Redesigning a minibinder against a Rhizobium fredii protein

The target is a DUF4262 domain-containing protein from Rhizobium fredii.

Target sequence, possibly one domain of the protein: MYKKVFSKISSDIERCGRSVIGVFGGETGFVYTIGNYLAGLPELLIVAPIHLEQLGSLVNYASDRLLDKGPNEIADGSLIDIGGKYPMKVRQVGVFAKNTFAVQASLYLKTDAYALVQLLLPDTQGRYPGDPDCEDPFRQQPLVLQV

Starting minibinder: DDHELVEEAVDRILKRPPKNEQLKYALYEIINIIGDFLFDDEDEELDEDDIKFLIKLLKKVIKYLKQ

The two are predicted to dock like this:
């Protein structure tokens, strides 16, 4: 168990099954989970110009949905329904995202073997970044490099 | 040691750093890790060893940004 910094992560995992890291980024920040891997689930990443507390709630709802449905592989382009008007869209990501965004997950878990997926948030019409006419600010979600 | 963890995190990011517009997220993560590991106790001032360590980290990041 690593020192003071990781004690909060461990406490969150023990009590809730996961910890959520929020990273400020001026206009666009991001959140990711640490601990889903221990339950056989992917770690989740959202990168969006939306308040971090809201992003944190969204990754928790998505994680709880995946936990409820059992440990399943999330294919690229799959949809996760968390009770909103439109689902979140899954993008499979890999070593780039682990080394750019989810660095504390890699350090805490002491492995890069965990699965990591990016979740795209829908606009008010169920569109995602890359779709024609996707509305701001939802269009501003970066499409994380998938290598 | 927290310095070792922070340095490992920075080295991991800078080993194959993004060369596109997504570089900024790597920098955000470095800043966040520094904040979590070195500035978590707001009542503590940085000592001489912390300052030297931060300079070392910044030199690594600057070296990357100049290429």
């Amino acid at each position: 168990m690593y020192k003071k910094v990781f004690s909060k992560i461990s406490s969150d995992i023990e009590r809730c099954g996961r910890s959520v890291i929020g990273v400020f980024g001026g206009e666009t920040g991001f959140v990711y989970t640490i601990g889903n891997y221990l339950a056989g689930l992917p770690e989740l990443l959202i990168v969006a110009p939306i308040h971090l507390e809201q992003l944190g709630s969204l990754v928790n709802y998505a994680s709880d949905r995946l936990l409820d449905k059992g440990p399943n592989e999330i294919a690229d382009g799959s949809l996760i329904d968390i009770g909103g008007k439109y689902p979140m869209k899954v993008r499979q990501v890999g070593v780039f995202a682990k080394n750019t965004f989810a660095v504390q997950a890699s350090l805490y878990l002491k492995t890069d073997a965990y699965a990591l997926v990016q979740l795209l948030l829908p606009d008010t019409q169920g569109r995602y970044p890359g779709d024609p006419d996707c509305e701001d600010p939802f269009r501003q979600q970066p499409l994380v490099l998938q290598v | 040691d927290d310095h070792e963890l922070v340095e490992e995190a920075v080295d991991r990011i800078l080993k194959r750093p993004p060369k596109n517009e997504q570089l900024k997220y790597a920098l955000y993560e470095i800043i966040n890790i520094i904040g979590d590991f070195l500035f978590d106790d707001e009542d503590e001032e940085l000592d001489e060893d912390d300052i030297k360590f931060l300079i070392k980290l910044l030199k690594k990041v600057i070296k990357y940004l100049k290429q």

All structures and effects described here are model predictions, and none has been tested in an experiment.

The first variant makes two replacements in the binder, I13L and Y25E. I13, in helix 1, rests on target V103, while Y25, in helix 2, lies against target T28, F30, V47, F101 and P142. This variant is predicted to be a far weaker binder than the starting design, which remains the incumbent. The model cannot place it with confidence. Putting a charge where an aromatic ring met a largely hydrophobic patch is a plausible cause, though I13L may contribute.

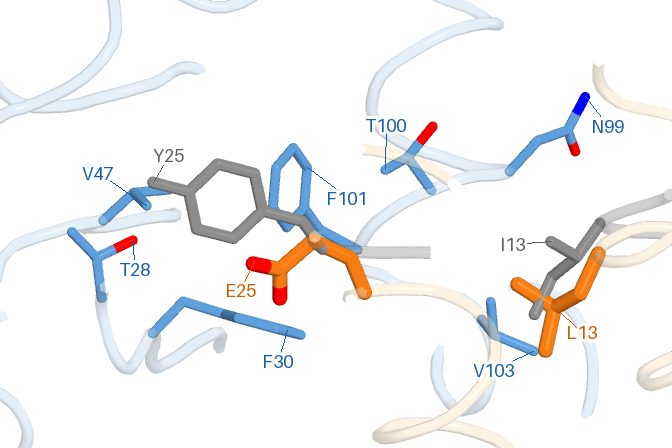
Y25E and I13L near target F30, V47, F101 and V103, with old side chains in gray, new ones in orange and target residues in blue. Each close-up shows one of several predicted models, with close polar atoms joined by dashes; the description keeps to bonds found in a majority of the models.

A26Q changes a helix 2 alanine that only grazes target T100. Versus the incumbent, it is predicted to bind far worse. The glutamine packs against T100, but the binder shifts and its P18 leaves target F96. The longer polar side chain may be hard to accommodate in the original pose.

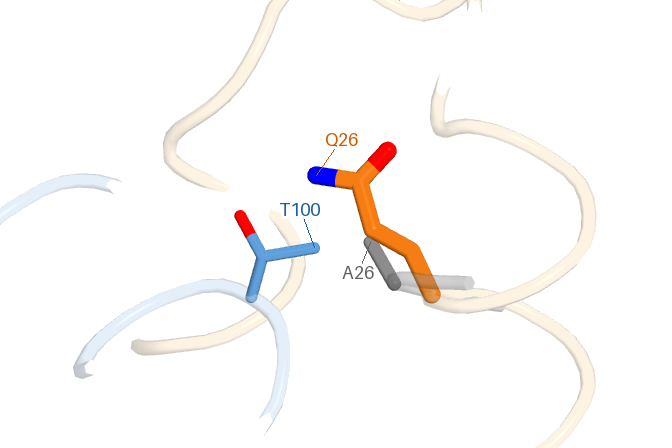
A26Q beside target T100.

E29N shortens a helix 2 residue that touches target F30, Y32 and V103, with hydrogen bonds to Y32 and the V103 backbone. Predicted affinity following E29N turns out higher, and this variant becomes the incumbent. The asparagine keeps the F30 contact and hydrogen-bonds to the backbone of target T100 and F101, while binder A9 and R12 settle against V103. A neutral amide can both donate and accept hydrogen bonds, and it probably costs less to bury than a carboxylate.

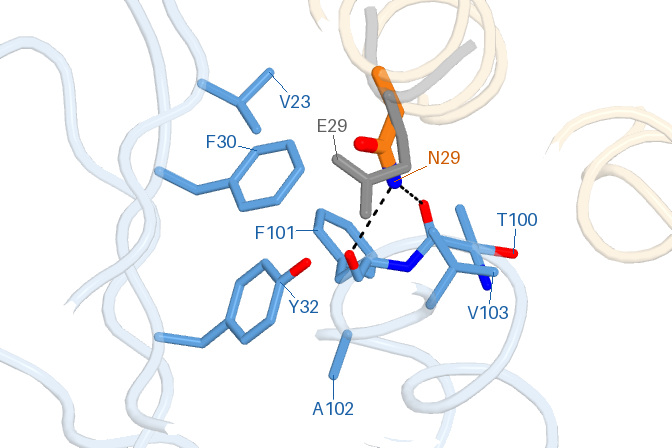
E29N among target F30, Y32, T100, F101 and V103.

Y25L, Y28R and N29E come together in helix 2. Binder Y25 covers the hydrophobic patch, Y28 touches target G25 and T28 and bonds to the G25 backbone, and N29 holds the backbone of T100 and F101. The variant is a far weaker binder than the incumbent in the prediction. Leucine no longer reaches target V47 or P142, arginine bonds to the F24 backbone, and glutamate returns to Y32. Undoing E29N likely accounts for some of the loss, and the smaller side chain at 25 may add to it.

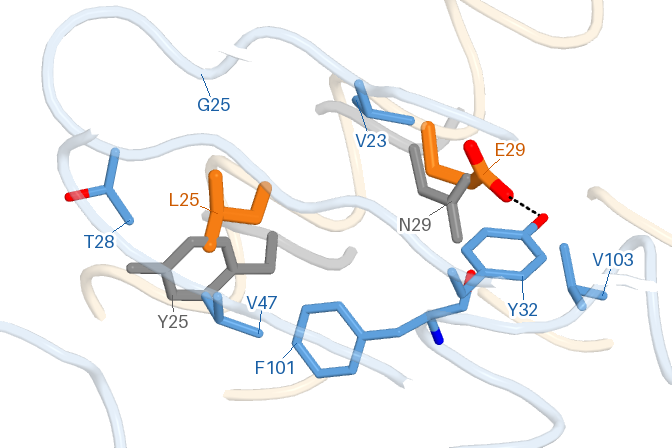
Y25L and N29E near target T28, Y32, V47, F101 and V103.

R16A trims a binder loop residue that barely reaches target F96. Versus the incumbent, it is expected to bind about equally well, so it is not carried forward. Alanine packs on F96, suggesting that the arginine's length and charge add little here.

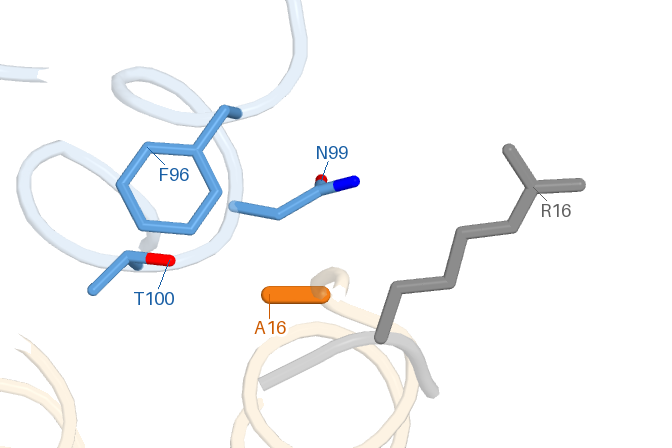
R16A near target F96, N99 and T100.

Y28M replaces the binder tyrosine that lies on target G25 and T28 and bonds to the G25 backbone. Computed affinity turns out essentially unchanged, and the incumbent stays. Methionine gives up the hydrogen bond but extends its packing to target V23, perhaps an even trade.

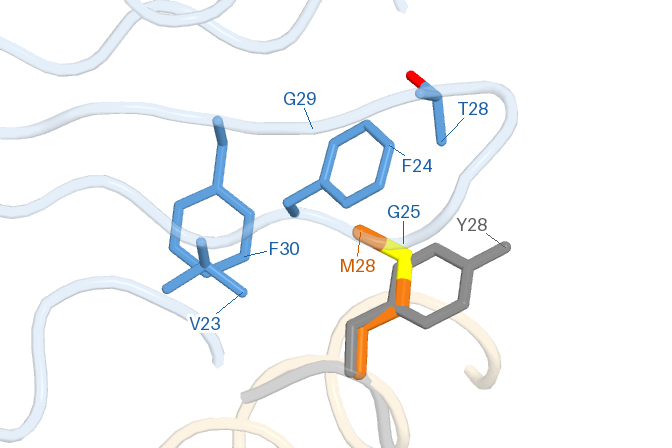
Y28M beside target V23, G25 and T28.

Y28L puts a branched side chain at the same site over target G25 and T28. This variant is predicted to be no different from the incumbent in binding. Leucine keeps both contacts without the hydrogen bond, so that bond appears dispensable.

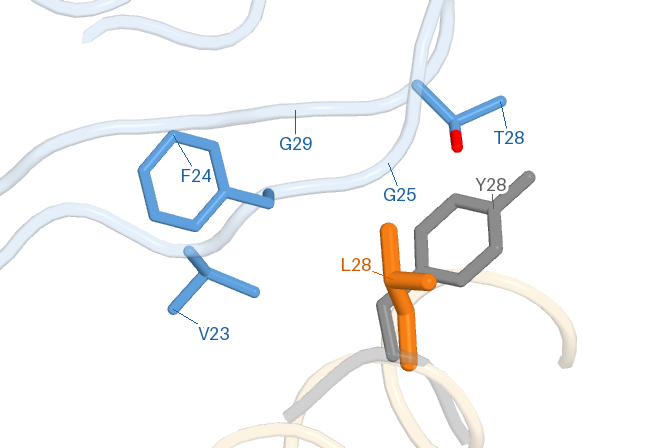
Y28L beside target G25 and T28.

A9M, Q22N and A26E are combined next. Binder A9 sits against target V103, Q22 in the loop touches P142 and bonds to the L143 backbone, and A26 is just within reach of T100. Versus the incumbent, the combination is predicted to bind far worse. No reliable pose emerges, so contacts cannot explain the result. Crowding at 9, a shorter reach at 22 and a new charge at 26 are all possible causes.

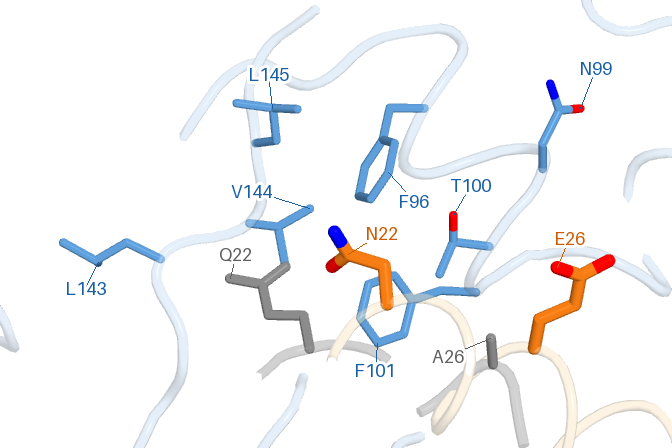
Q22N and A26E near target F96, T100, F101 and L143.

Y25D and N29S shrink the binder's tyrosine on the hydrophobic patch and its asparagine bonded to target T100 and F101. Modelled affinity following the pair turns out lower. Aspartate retains only the F101 contact, and serine bonds only to the T100 backbone. Binder A9 and R12 also leave target V103. Both replacements thin the interface, and either could be responsible.

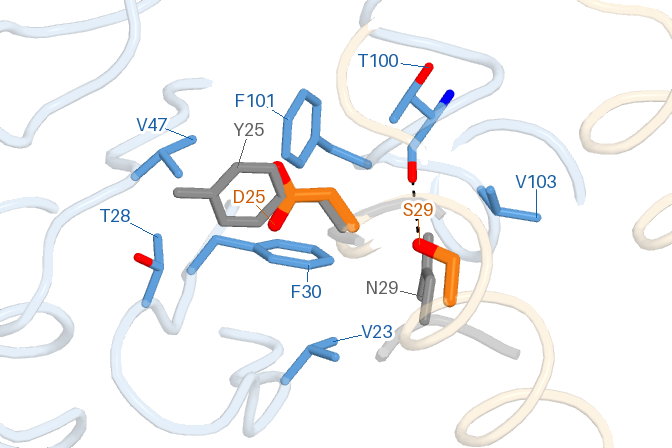
Y25D and N29S near target F30, V47, T100 and F101.

Another variant carries D1E, Q22G and A26L. Binder D1 and A26 brush target K3 and T100 respectively, while Q22 engages P142 and the L143 backbone. It is predicted to be a far weaker binder than the incumbent. The glutamate finds no steady partner, glycine hardly touches target F96 and T100, and leucine packs on T100. Losing the side chain at 22 may both remove an anchor and loosen the loop, but that effect cannot be separated from the others.

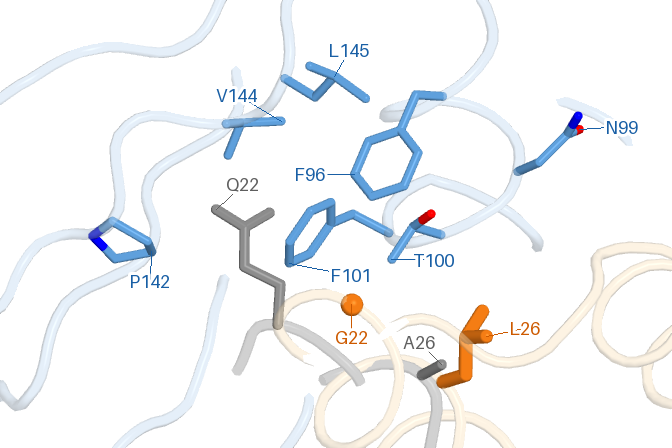
Q22G and A26L near target F96, T100 and P142.

R12Y and Q22W introduce two aromatic side chains. Binder R12, in helix 1, lies on target V103 and L107 and forms a salt bridge with D112, while Q22 meets P142 and L143. Versus the incumbent, the pair is computed to bind about equally well and is not kept. Tyrosine trades the salt bridge for hydrogen bonds to target N99 and S106. Tryptophan spreads across target F96, F101 and P142 through L145. A gain at one site could be masking a loss at the other, or both could be neutral.

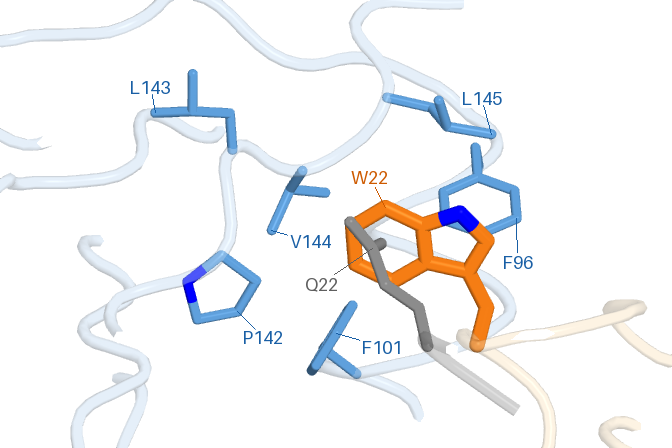
Q22W among target F96, F101, P142, V144 and L145.

L5W and I13V alter helix 1, where binder L5 touches target K3 and F6 and I13 touches V103. Predicted affinity following these replacements turns out lower. Tryptophan lies against target Y2 and F6, and valine still meets V103. The contacts change too little to explain the drop.

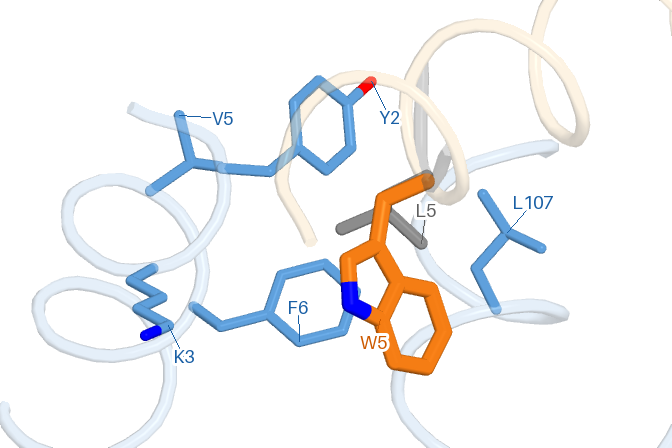
L5W near target Y2, K3 and F6.

F37Y adds a hydroxyl to a helix 2 ring that rests on target V5. The variant is expected to bind no differently from the incumbent, which stays. Tyrosine keeps the V5 contact, and its hydroxyl apparently finds nothing useful to do.

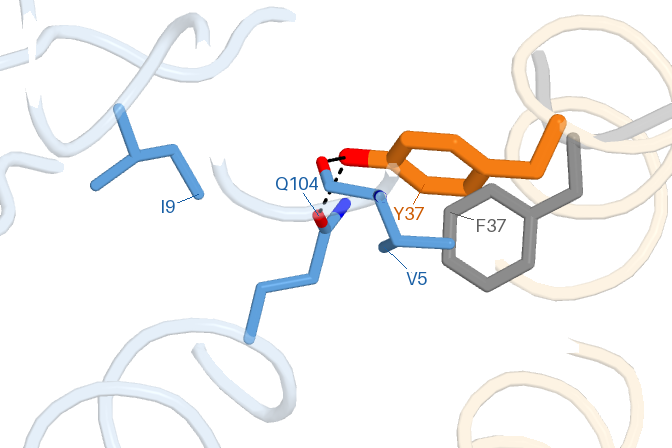
F37Y near target V5, I9 and Q104.

L5E and P18R place charges where binder L5 meets target K3 and F6 and the loop residue P18 meets F96 and T100. Versus the incumbent, the pair is predicted to bind worse. Glutamate packs only on target Y2. Arginine keeps the proline's contacts and adds hydrogen bonds to T100 and the N99 backbone. Those bonds may not repay the lost hydrophobic contact with F6 or the lost rigidity of proline.

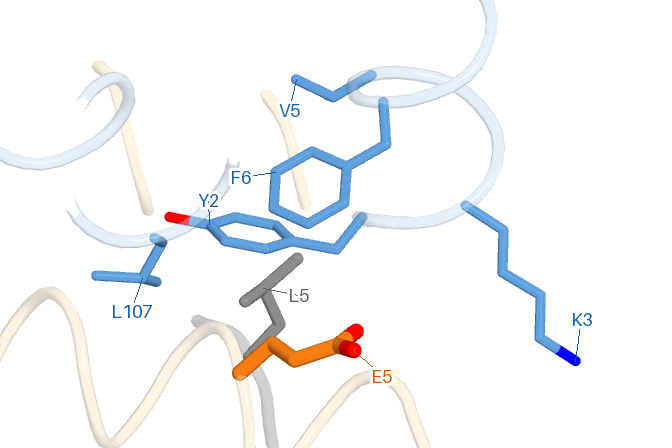
L5E near target Y2, K3 and F6.

P18W and Y28H change the binder proline on target F96 and T100 and the tyrosine on G25 and T28. Computed affinity turns out far lower, and the model settles on no trustworthy pose. Position 28 tolerates methionine and leucine, which casts some suspicion on the bulky tryptophan in the loop, but histidine is more polar than either and may also be at fault.

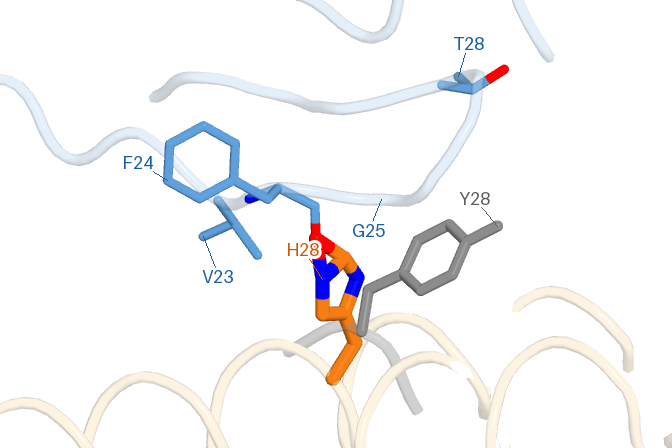
Y28H near target V23, F24, G25 and T28.

Q22F is paired with Y28M. Binder Q22 touches target P142 and bonds to the L143 backbone, and Y28 lies over G25 and T28. This variant is predicted to be a stronger binder than the incumbent and takes its place. Phenylalanine nestles among target F96, F101, P142, V144 and L145, while methionine covers V23, F24, G25 and T28. Since Y28M alone makes no clear difference, the gain probably comes from the ring filling a hydrophobic pocket, perhaps with help from methionine. Tryptophan reaches the same pocket without a net gain, though it is tested only alongside R12Y.

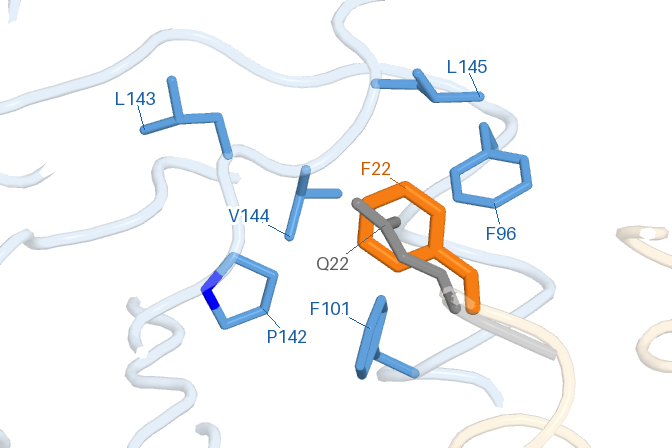
Q22F among target F96, F101, P142, V144 and L145.

A26S and E44V change two binder residues with only glancing contacts, A26 with target T100 and the loop residue E44 with M1. Versus the incumbent, the pair is modelled to bind far worse. The binder adopts a different pose, with serine bonded to the T100 backbone and valine against target K4. Either replacement may favor this rearrangement, so the new contacts are no evidence of a better fit.

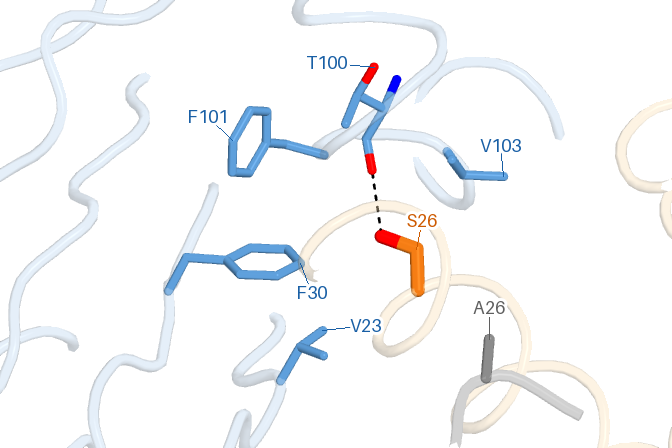
A26S near target F30, T100 and F101, with the old binder laid onto the new pose.

R12D, M28I and N29L come next. Binder R12 touches target V103, bonds to N99 and pairs with D112, M28 covers V23 through G25 and T28, and N29 touches F30 and bonds to the T100 and F101 backbone. Predicted affinity following the three turns out far lower. Aspartate loses the salt bridge and may repel D112, and isoleucine touches only G25. Leucine packs on target V23, F30 and V103, but its side chain cannot form hydrogen bonds. Each is a plausible contributor.

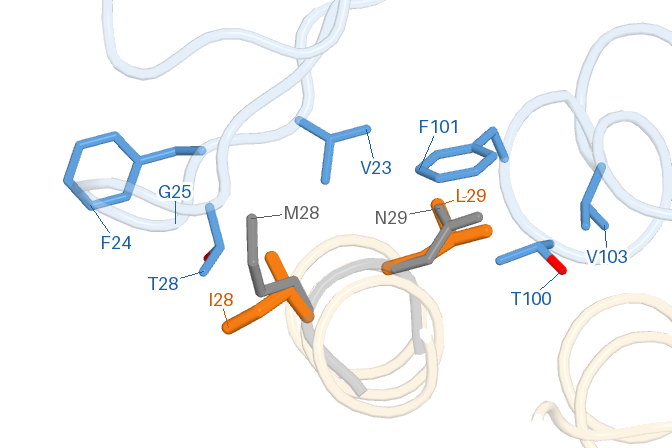
N29L and M28I near target V23, G25, T100, F101 and V103.

L5I, A26I and D36S span both helices. Binder L5 rests on target F6, A26 grazes T100, and D36 lies against Y2 and V5. The variant is predicted to be a stronger binder than the incumbent and replaces it. I5 touches both Y2 and F6, I26 still only grazes T100, and S36 barely reaches target M1. Elsewhere, binder R16 gains contact with target F96, M28 with F30 and I33 with Q104. Better hydrophobic packing or removal of the aspartate's charge could help, but no single replacement can be credited. The result does show that position 26 need not be small.

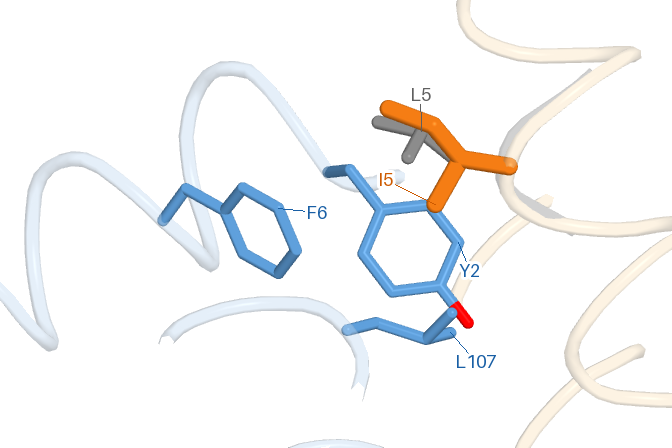
L5I near target Y2, F6 and L107.

This is the best design overall, predicted to bind far better than the start and with a confidently modelled interface. It carries L5I, Q22F, A26I, Y28M, E29N and D36S.

Final minibinder: DDHEIVEEAVDRILKRPPKNEFLKYILMNIINIIGSFLFDDEDEELDEDDIKFLIKLLKKVIKYLKQ

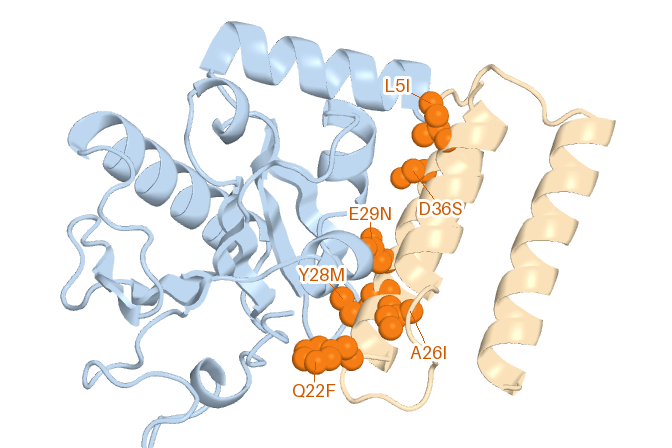
The whole final complex, with the target in pale blue, the binder in pale orange and side chains that differ from the start as orange spheres.

Against this target, the predictions favor hydrophobic packing around a well-placed polar residue. The clearest preference is asparagine at binder position 29, bonding to the backbone of target T100 and F101. Beside it, they favor phenylalanine at 22 in the pocket formed by target F96, F101, P142, V144 and L145, and tyrosine at 25 against T28, V47, F101 and P142. Every variant that replaces that tyrosine fares worse, although each has other changes too. Position 28 accepts tyrosine, methionine or leucine over target G25 and T28.

On helix 1, the favored design has isoleucine at 5 against target Y2 and F6, isoleucine at 13 against V103, and arginine at 12 paired with D112. The predictions argue against glutamate at 29 and glutamine at 26, even though isoleucine fits at 26. More tentatively, they discourage acidic residues at 5, 12 and 25, shortening the side chain at 22, and replacing the proline at 18.